The target is a DUF1540 domain-containing protein from Lachnospiraceae.

Target sequence: MATLSCDAKNCMHNDAPYCCISHICVGGTKAMTEAETCCDNFKEKGSMAMNSACGQSRPNPMVDIECKACHCVYNENYHCRAEAVNICGPSASVCDETRCATFQAK

Starting minibinder sequence: GISEEEFLKDMLENKEKYKKEKEKVKKEYESGEGSLALVLRLASLVFAFAFFKELEKGKNPERAENYLSQAYRFYESAERYAQ

In silico complex, binder last:
Amino acid sequence: MATLSCDAKNCMHNDAPYCCISHICVGGTKAMTEAETCCDNFKEKGSMAMNSACGQSRPNPMVDIECKACHCVYNENYHCRAEAVNICGPSASVCDETRCATFQAK
Amino acid sequence: GISEEEFLKDMLENKEKYKKEKEKVKKEYESGEGSLALVLRLASLVFAFAFFKELEKGKNPERAENYLSQAYRFYESAERYAQ
């Protein structure tokens, strides 16, 4: 479990700084920089479905993080062992426009 | 509540106080007695020390600023759920 913050305001799971889902996967199997990582769970809010995906959940900053970015110093057997994880994507409209700002190459 | 700037000033002037608080809150969380306010306070403190670590490196001011912003947002949230 890590303490997660996320500013991807266009994600249907986002209630900044919270993520409303308790498990995410960070992509970027070959990432050597944070820009090459992404949040695989990003899903843009629908324009016609303005429901908050977070409307029934209470805030919970503790999230289970799987990570495909095996070159990250915090990656241990595809799990993130960092204590603090920041996902950035304030203007993101697709998952590739998000990134793990905590990423550090080995 | 206080502003983010006041929050930063307090952190910089009282780092040892924040370190002791993080240790206390983490132990309470691990004991399973955690309220939502406690969990949010722990999250604030985790990002506060991520900020201090990044500031000490001095190489990525954007990352440091992001950590400070998150520490403050969790601080605000913890205050709301403590009342």

Every structure and outcome here is a computer prediction, and none has been checked by experiment.

## Design 1: position 50

We begin with A50I, in the binder's second helix, where Ala50 just grazes the target's Ala84. For this variant, binding to the target probably deteriorates.

Isoleucine gets no more contact with Ala84, while the binder's Leu42, Arg63 and Tyr67 lose interactions elsewhere. Perhaps the branched side chain disturbs the fit. We keep the starting design.

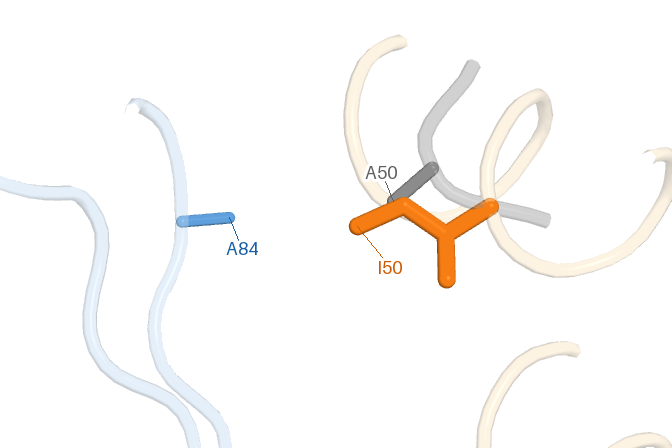
A50I beside target Ala84, with the old side chain gray, the new one orange and target residues blue, as in all the close-ups. Throughout, dashed lines are the polar contacts of just the one model drawn; a bond that most other predictions lack is treated as absent in the text.

## Design 2: positions 47 and 70

Now take F47V and Q70E. The binder's Phe47, in helix two, covers the target's strand residues Thr3, Leu4, Ser5, Ala84 and Val85. Gln70, in helix three, rests against Ser5. The binding outlook is likely negative.

The binder shifts, and valine only brushes Ser5 and Asn86. Glu70 hydrogen-bonds to Ser5 and meets Pro17, but sits near the target's Asp7, another negative charge. Lost packing and repulsion could both contribute, and we drop the pair.

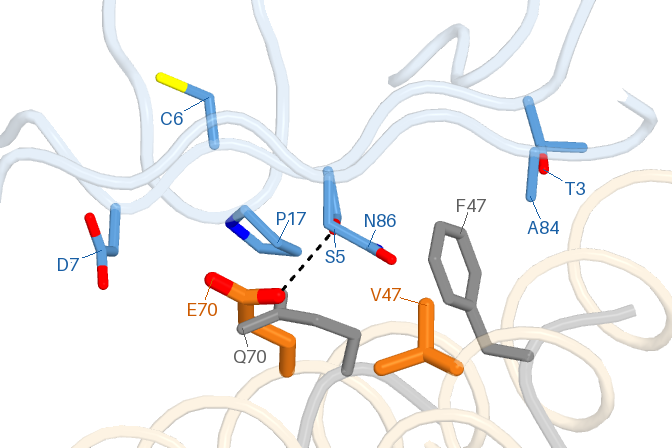
F47V and Q70E, with target residues including Thr3, Ser5, Asp7, Pro17, Ala84 and Asn86.

## Design 3: positions 39 and 81

Here we have V39I and Y81L. Val39, early in helix two, touches the target's Pro61 and Met62, and Tyr81, late in helix three, lies against its Pro59. According to the structural model, the pair leaves binding essentially unaffected.

Isoleucine keeps Pro61 but not Met62, and leucine makes no lasting contact. The lost contacts may matter little. Neither replacement is carried forward.

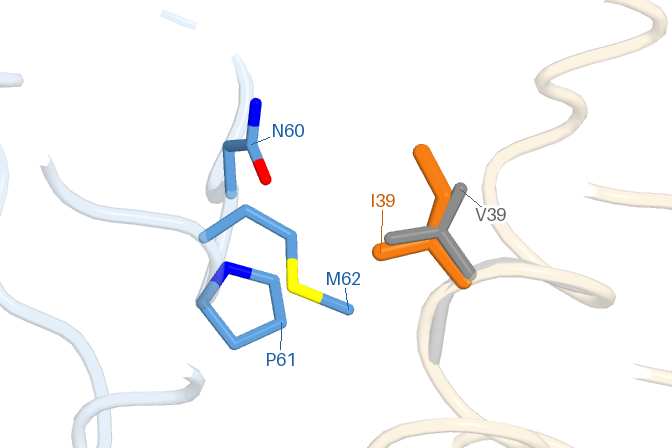
V39I with the target's Asn60, Pro61 and Met62.

## Design 4: positions 47 and 67

Next come F47N and Y67I. Phe47 spans the target's strands, while Tyr67, in helix three, hydrogen-bonds to the target's Thr102. For this variant, binding probably weakens.

Asn47 finds a hydrogen bond to the target's Asn86 but gives up the ring's packing. Isoleucine has no hydroxyl to offer Thr102 and only skims Asn86. One new polar contact seems poor compensation, though we cannot divide the blame. We keep neither.

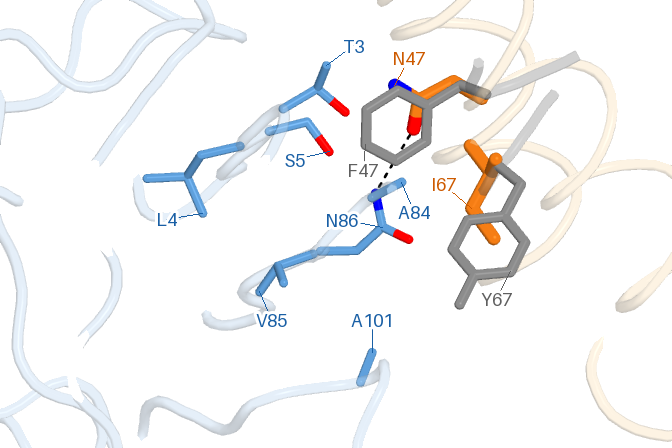
F47N and Y67I, with the target's Thr3 to Ser5, Ala84 to Asn86 and Ala101.

## Design 5: positions 47 and 57

This design combines F47L, at that same strand patch, with K57E. Lys57, also in helix two, lightly touches the target's Gln104. The binding outlook is likely very negative.

The model cannot place this binder reliably, so we have no contacts to interpret. A ring is gone and a charge is reversed, and either could matter. Both replacements are discarded.

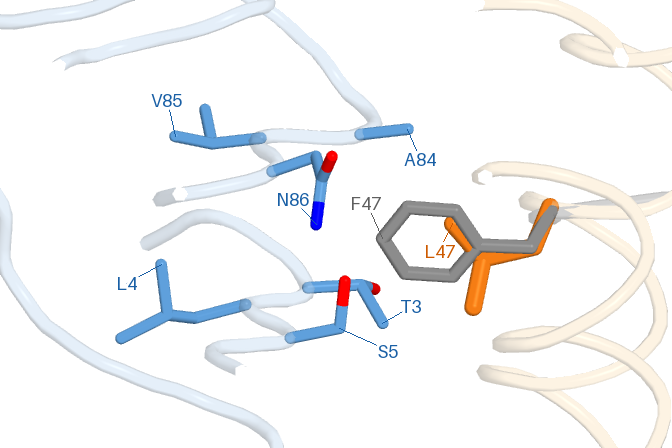
F47L laid onto the earlier design's pose, with the target's Thr3 to Ser5 and Ala84 to Asn86.

## Design 6: positions 47 and 73

Now F47L comes with R73L. Phe47 bridges the strands at Thr3 and Ala84, and Arg73, in helix three, leans on the target's loop residue Pro17. According to the structural model, this pair decreases binding.

Leu73 still meets Pro17. Leu47 retains Thr3 and Ser5 but misses Leu4, Ala84 and Val85. That suggests hydrophobicity alone cannot replace a broad, flat ring, although the second replacement may contribute. We set both aside.

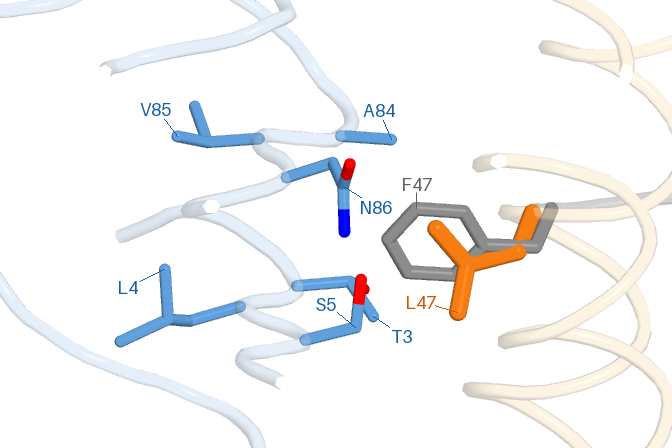
F47L against the target's Thr3 to Ser5 and Ala84 to Asn86.

## Design 7: positions 26 and 77

Consider K26L and S77A. Lys26, in helix one, forms a salt bridge with the target's Glu83, and Ser77, in helix three, hydrogen-bonds to its Tyr18. For this variant, binding probably persists about unchanged.

Neither new side chain keeps a regular contact with the target. Exposed polar interactions can be worth little because water competes for them, and the binder's Lys22 is still available to Glu83. The starting design remains the best design so far.

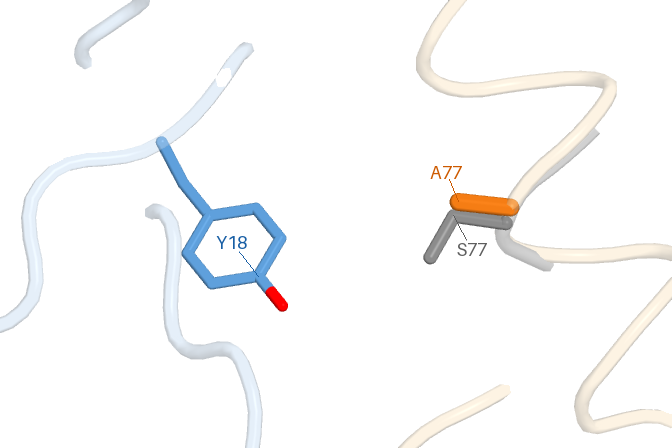
S77A beside the target's Tyr18.

## Design 8: positions 22 and 70

We turn to K22L and Q70M. Lys22 is helix one's other salt-bridge partner for Glu83, and Gln70 lies against the target's Ser5. The binding outlook is likely negative.

Methionine preserves the Ser5 contact, but leucine disengages from Glu83. The binder's Val39 also loses Met62, and Leu40 loses Tyr18. The missing charge is a plausible cause, though this pair cannot isolate it. Neither replacement stays.

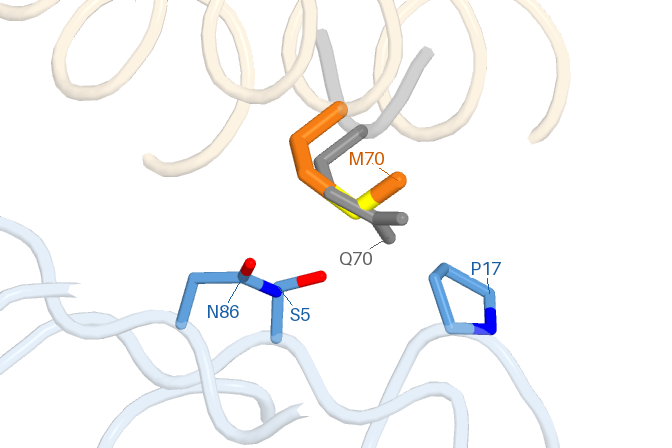
Q70M with the target's Ser5, Pro17 and Asn86.

## Design 9: position 81

Here is Y81L alone, replacing the tyrosine that lies on the target's Pro59. According to the structural model, it leaves binding much as it was.

Leucine again makes no persistent contact. Aromatic rings often sit well against proline, but this pairing appears dispensable. With nothing gained, Tyr81 stays.

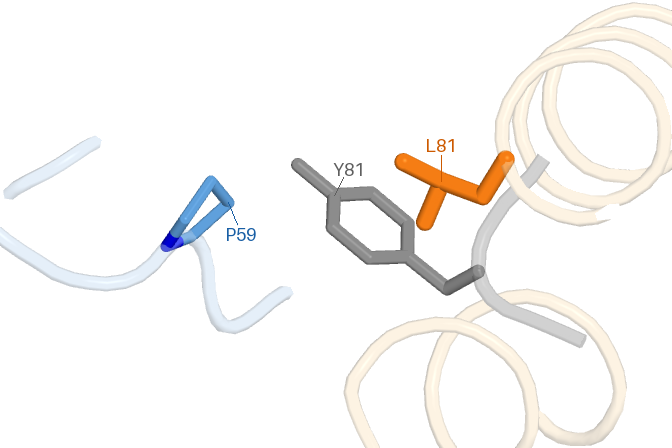
Y81L near the target's Pro59.

## Design 10: position 46

Next is V46T, in helix two, where valine touches the target's Thr3, Glu83 and Ala84. For this variant, binding to the target probably improves.

Threonine keeps these same neighbors, while the binder's Val39 loses Met62. A hydroxyl on a valine-shaped side chain may suit this partly polar spot, but no new hydrogen bond appears, so the contacts leave the gain unexplained. This becomes the best design so far, and we build on it.

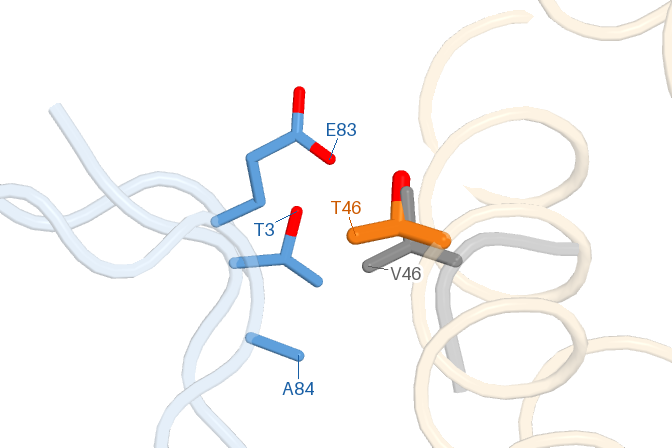
V46T with the target's Thr3, Glu83 and Ala84.

## Design 11: position 74

Now look at F74L. Phe74, in helix three, fits among the target's Ser5, Pro17, Tyr18 and Pro61. The binding outlook is likely strongly negative.

Leucine holds Pro17 and Tyr18 but loses Ser5 and Pro61. The ring seems to fill the space between a strand and the neighboring loops in a way the smaller side chain cannot. We retain Phe74.

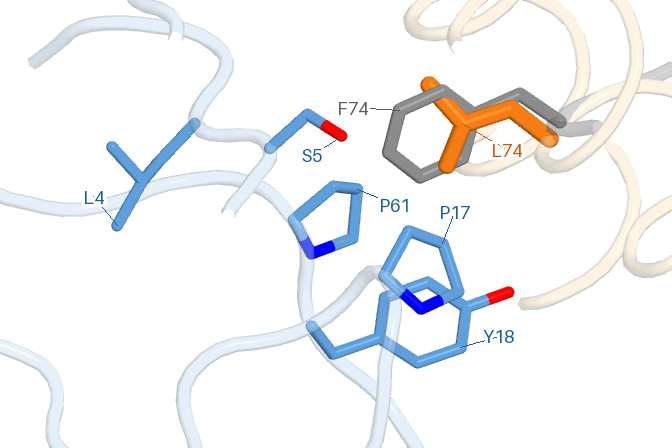
F74L among the target's Leu4, Ser5, Pro17, Tyr18 and Pro61.

## Design 12: position 47

F47Y adds a hydroxyl to the ring covering the target's Thr3, Leu4, Ser5, Ala84 and Val85. According to the structural model, it sharply decreases binding.

Tyrosine hydrogen-bonds to Asn86 and to the backbone of Thr3, Ser5 and Val85, yet stops packing against Leu4 and Val85. The binder's Thr46 loses Thr3, and Tyr67 loses its bond to Thr102. Accommodating the hydroxyl probably distorts a snug fit, at a cost the new bonds do not repay. Phe47 stays.

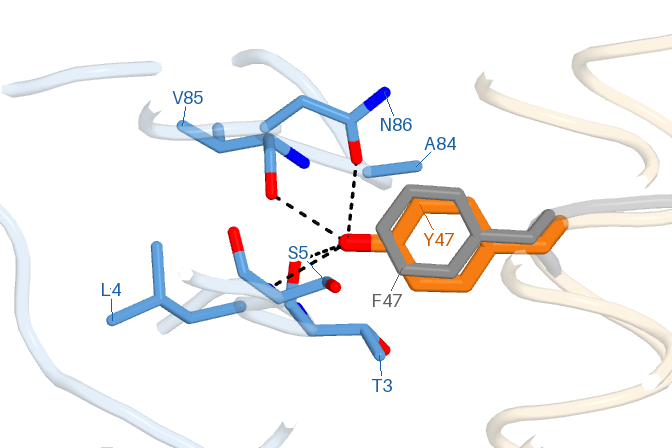
F47Y with the target's Thr3 to Ser5 and Ala84 to Asn86.

## Design 13: position 77

We come to S77D, replacing the serine that hydrogen-bonds to the target's Tyr18. For this variant, binding probably improves greatly.

Aspartate keeps that bond, and the binder's Arg73 gains one to the backbone of the target's Ala16. A charged carboxylate is a stronger acceptor for a tyrosine hydroxyl, and it may also orient Arg73, a helical turn away. If serine's bond is weak, that would explain why alanine was tolerated earlier. S77D joins V46T in the best design so far.

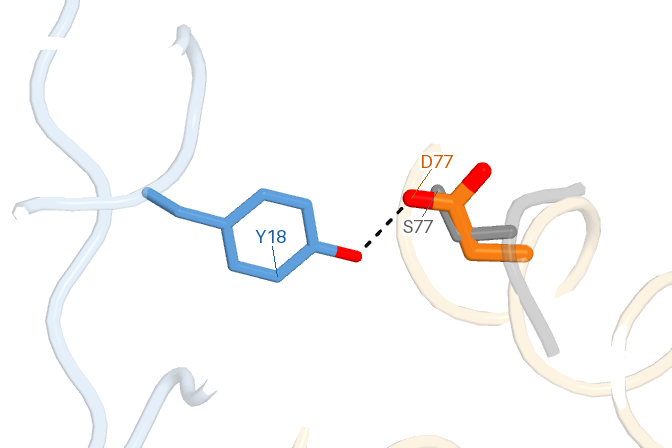
S77D beside the target's Tyr18.

## Design 14: position 22

K22F replaces a helix-one lysine that pairs with the target's Glu83. The binding outlook is likely very negative.

Phenylalanine merely brushes the glutamate, and the binder's Thr46 loses both Glu83 and Ala84. As with leucine here, the salt bridge is gone, which suggests this lysine helps seat that part of the interface. The ring's bulk may add to the cost. We keep Lys22.

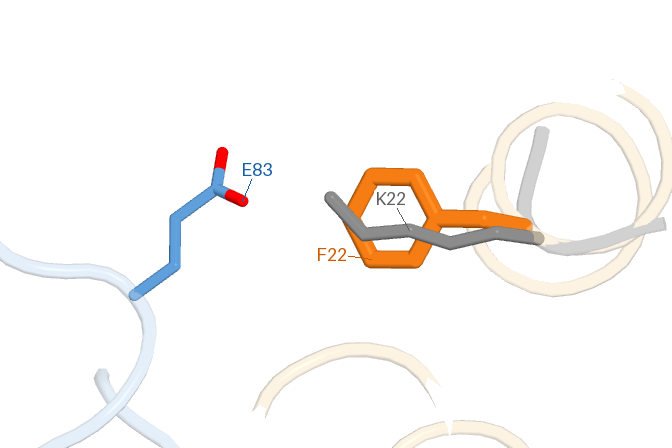
K22F next to the target's Glu83.

## Design 15: position 40

Now take L40F, in helix two, where leucine nestles against the target's Tyr18 and Pro61. According to the structural model, it greatly decreases binding.

The ring keeps Tyr18 but trades Pro61 for Pro59, which the binder's Tyr81 then loses. Since Tyr81's contact looks dispensable, the likelier trouble is a poor fit beside Pro61. Leu40 stays.

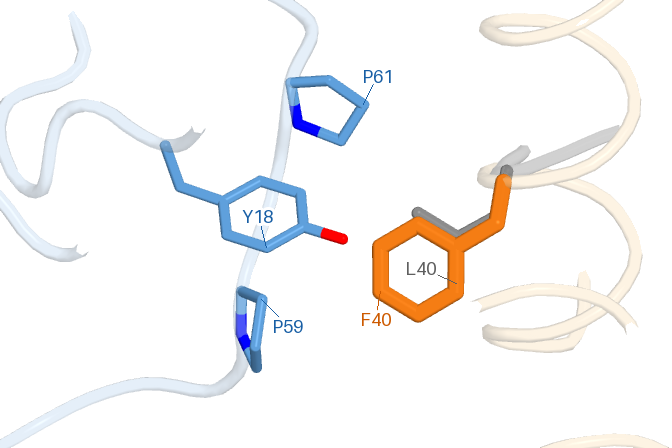
L40F with the target's Tyr18, Pro59 and Pro61.

## Design 16: positions 36 and 38

Here we pair L36Q with L38N. Leu36, in the loop before helix two, touches the target's Pro59, while Leu38, in that helix, has no regular partner on the target. The binding outlook is likely positive.

Gln36 lies along Arg58 and hydrogen-bonds to the Pro59 backbone, and the binder's Arg63 picks up Gln104. Asn38 stays clear of the target. Glutamine may suit this loop by offering both length and an amide, but we cannot credit either replacement alone. Both enter the best design so far.

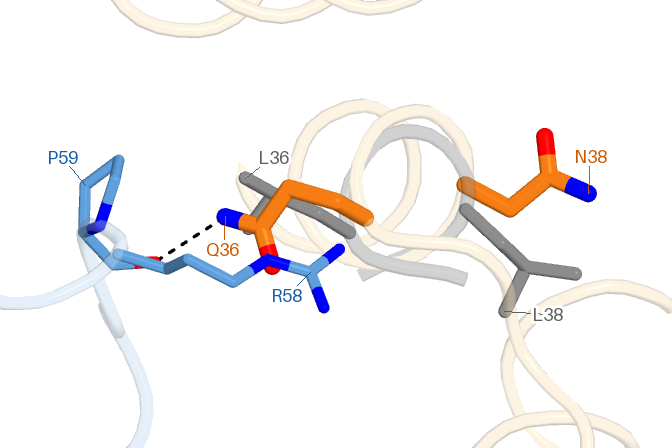
L36Q and L38N, with the target's Arg58 and Pro59.

## Design 17: position 66

N66T changes a helix-three asparagine that only grazes the target's Asn86. According to the structural model, it leaves binding practically unaffected.

Threonine's contact is just as faint, so this position probably contributes little with either residue. We keep Asn66.

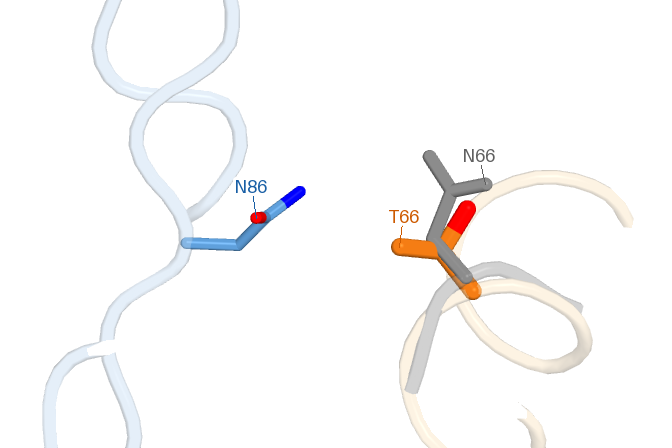
N66T near the target's Asn86.

## What this target wants

The best design overall is Design 16, carrying L36Q, L38N, V46T and S77D. It has a confidently modelled interface and is predicted to bind far better than the start.

Final sequence: GISEEEFLKDMLENKEKYKKEKEKVKKEYESGEGSQANVLRLASLTFAFAFFKELEKGKNPERAENYLSQAYRFYEDAERYAQ

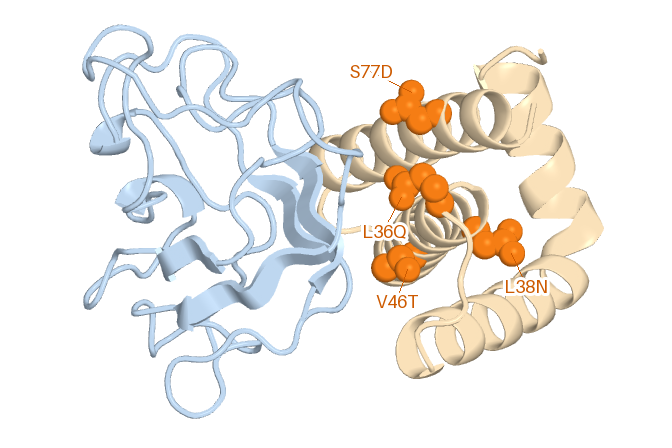
The whole final complex, with the target pale blue, the binder pale orange and side chains that differ from the start as orange spheres.

The predictions favor a closely fitted hydrophobic center: binder Phe47 across the target's strands, Phe74 between Ser5 and the loop residues Pro17, Tyr18 and Pro61, and Leu40 against Tyr18 and Pro61.

Around that center, they favor well-placed polar side chains: aspartate at 77 for the target's Tyr18, lysine at 22 for its Glu83, threonine at 46, and glutamine at 36 together with asparagine at 38. The binder's Arg63 also pairs with the target's Glu34 and bonds to the backbone of Ala101 and Phe103, though it is never itself replaced. Positions 26, 39, 66 and 81 look more forgiving.

The predictions argue against shrinking either central phenylalanine, adding a hydroxyl at 47, adding bulk at 40 or 50, or putting a hydrophobic residue at 22. More tentatively, they discourage a negative charge at 70, near the target's Asp7. Above all, they favor new hydrogen bonds only where the central packing survives.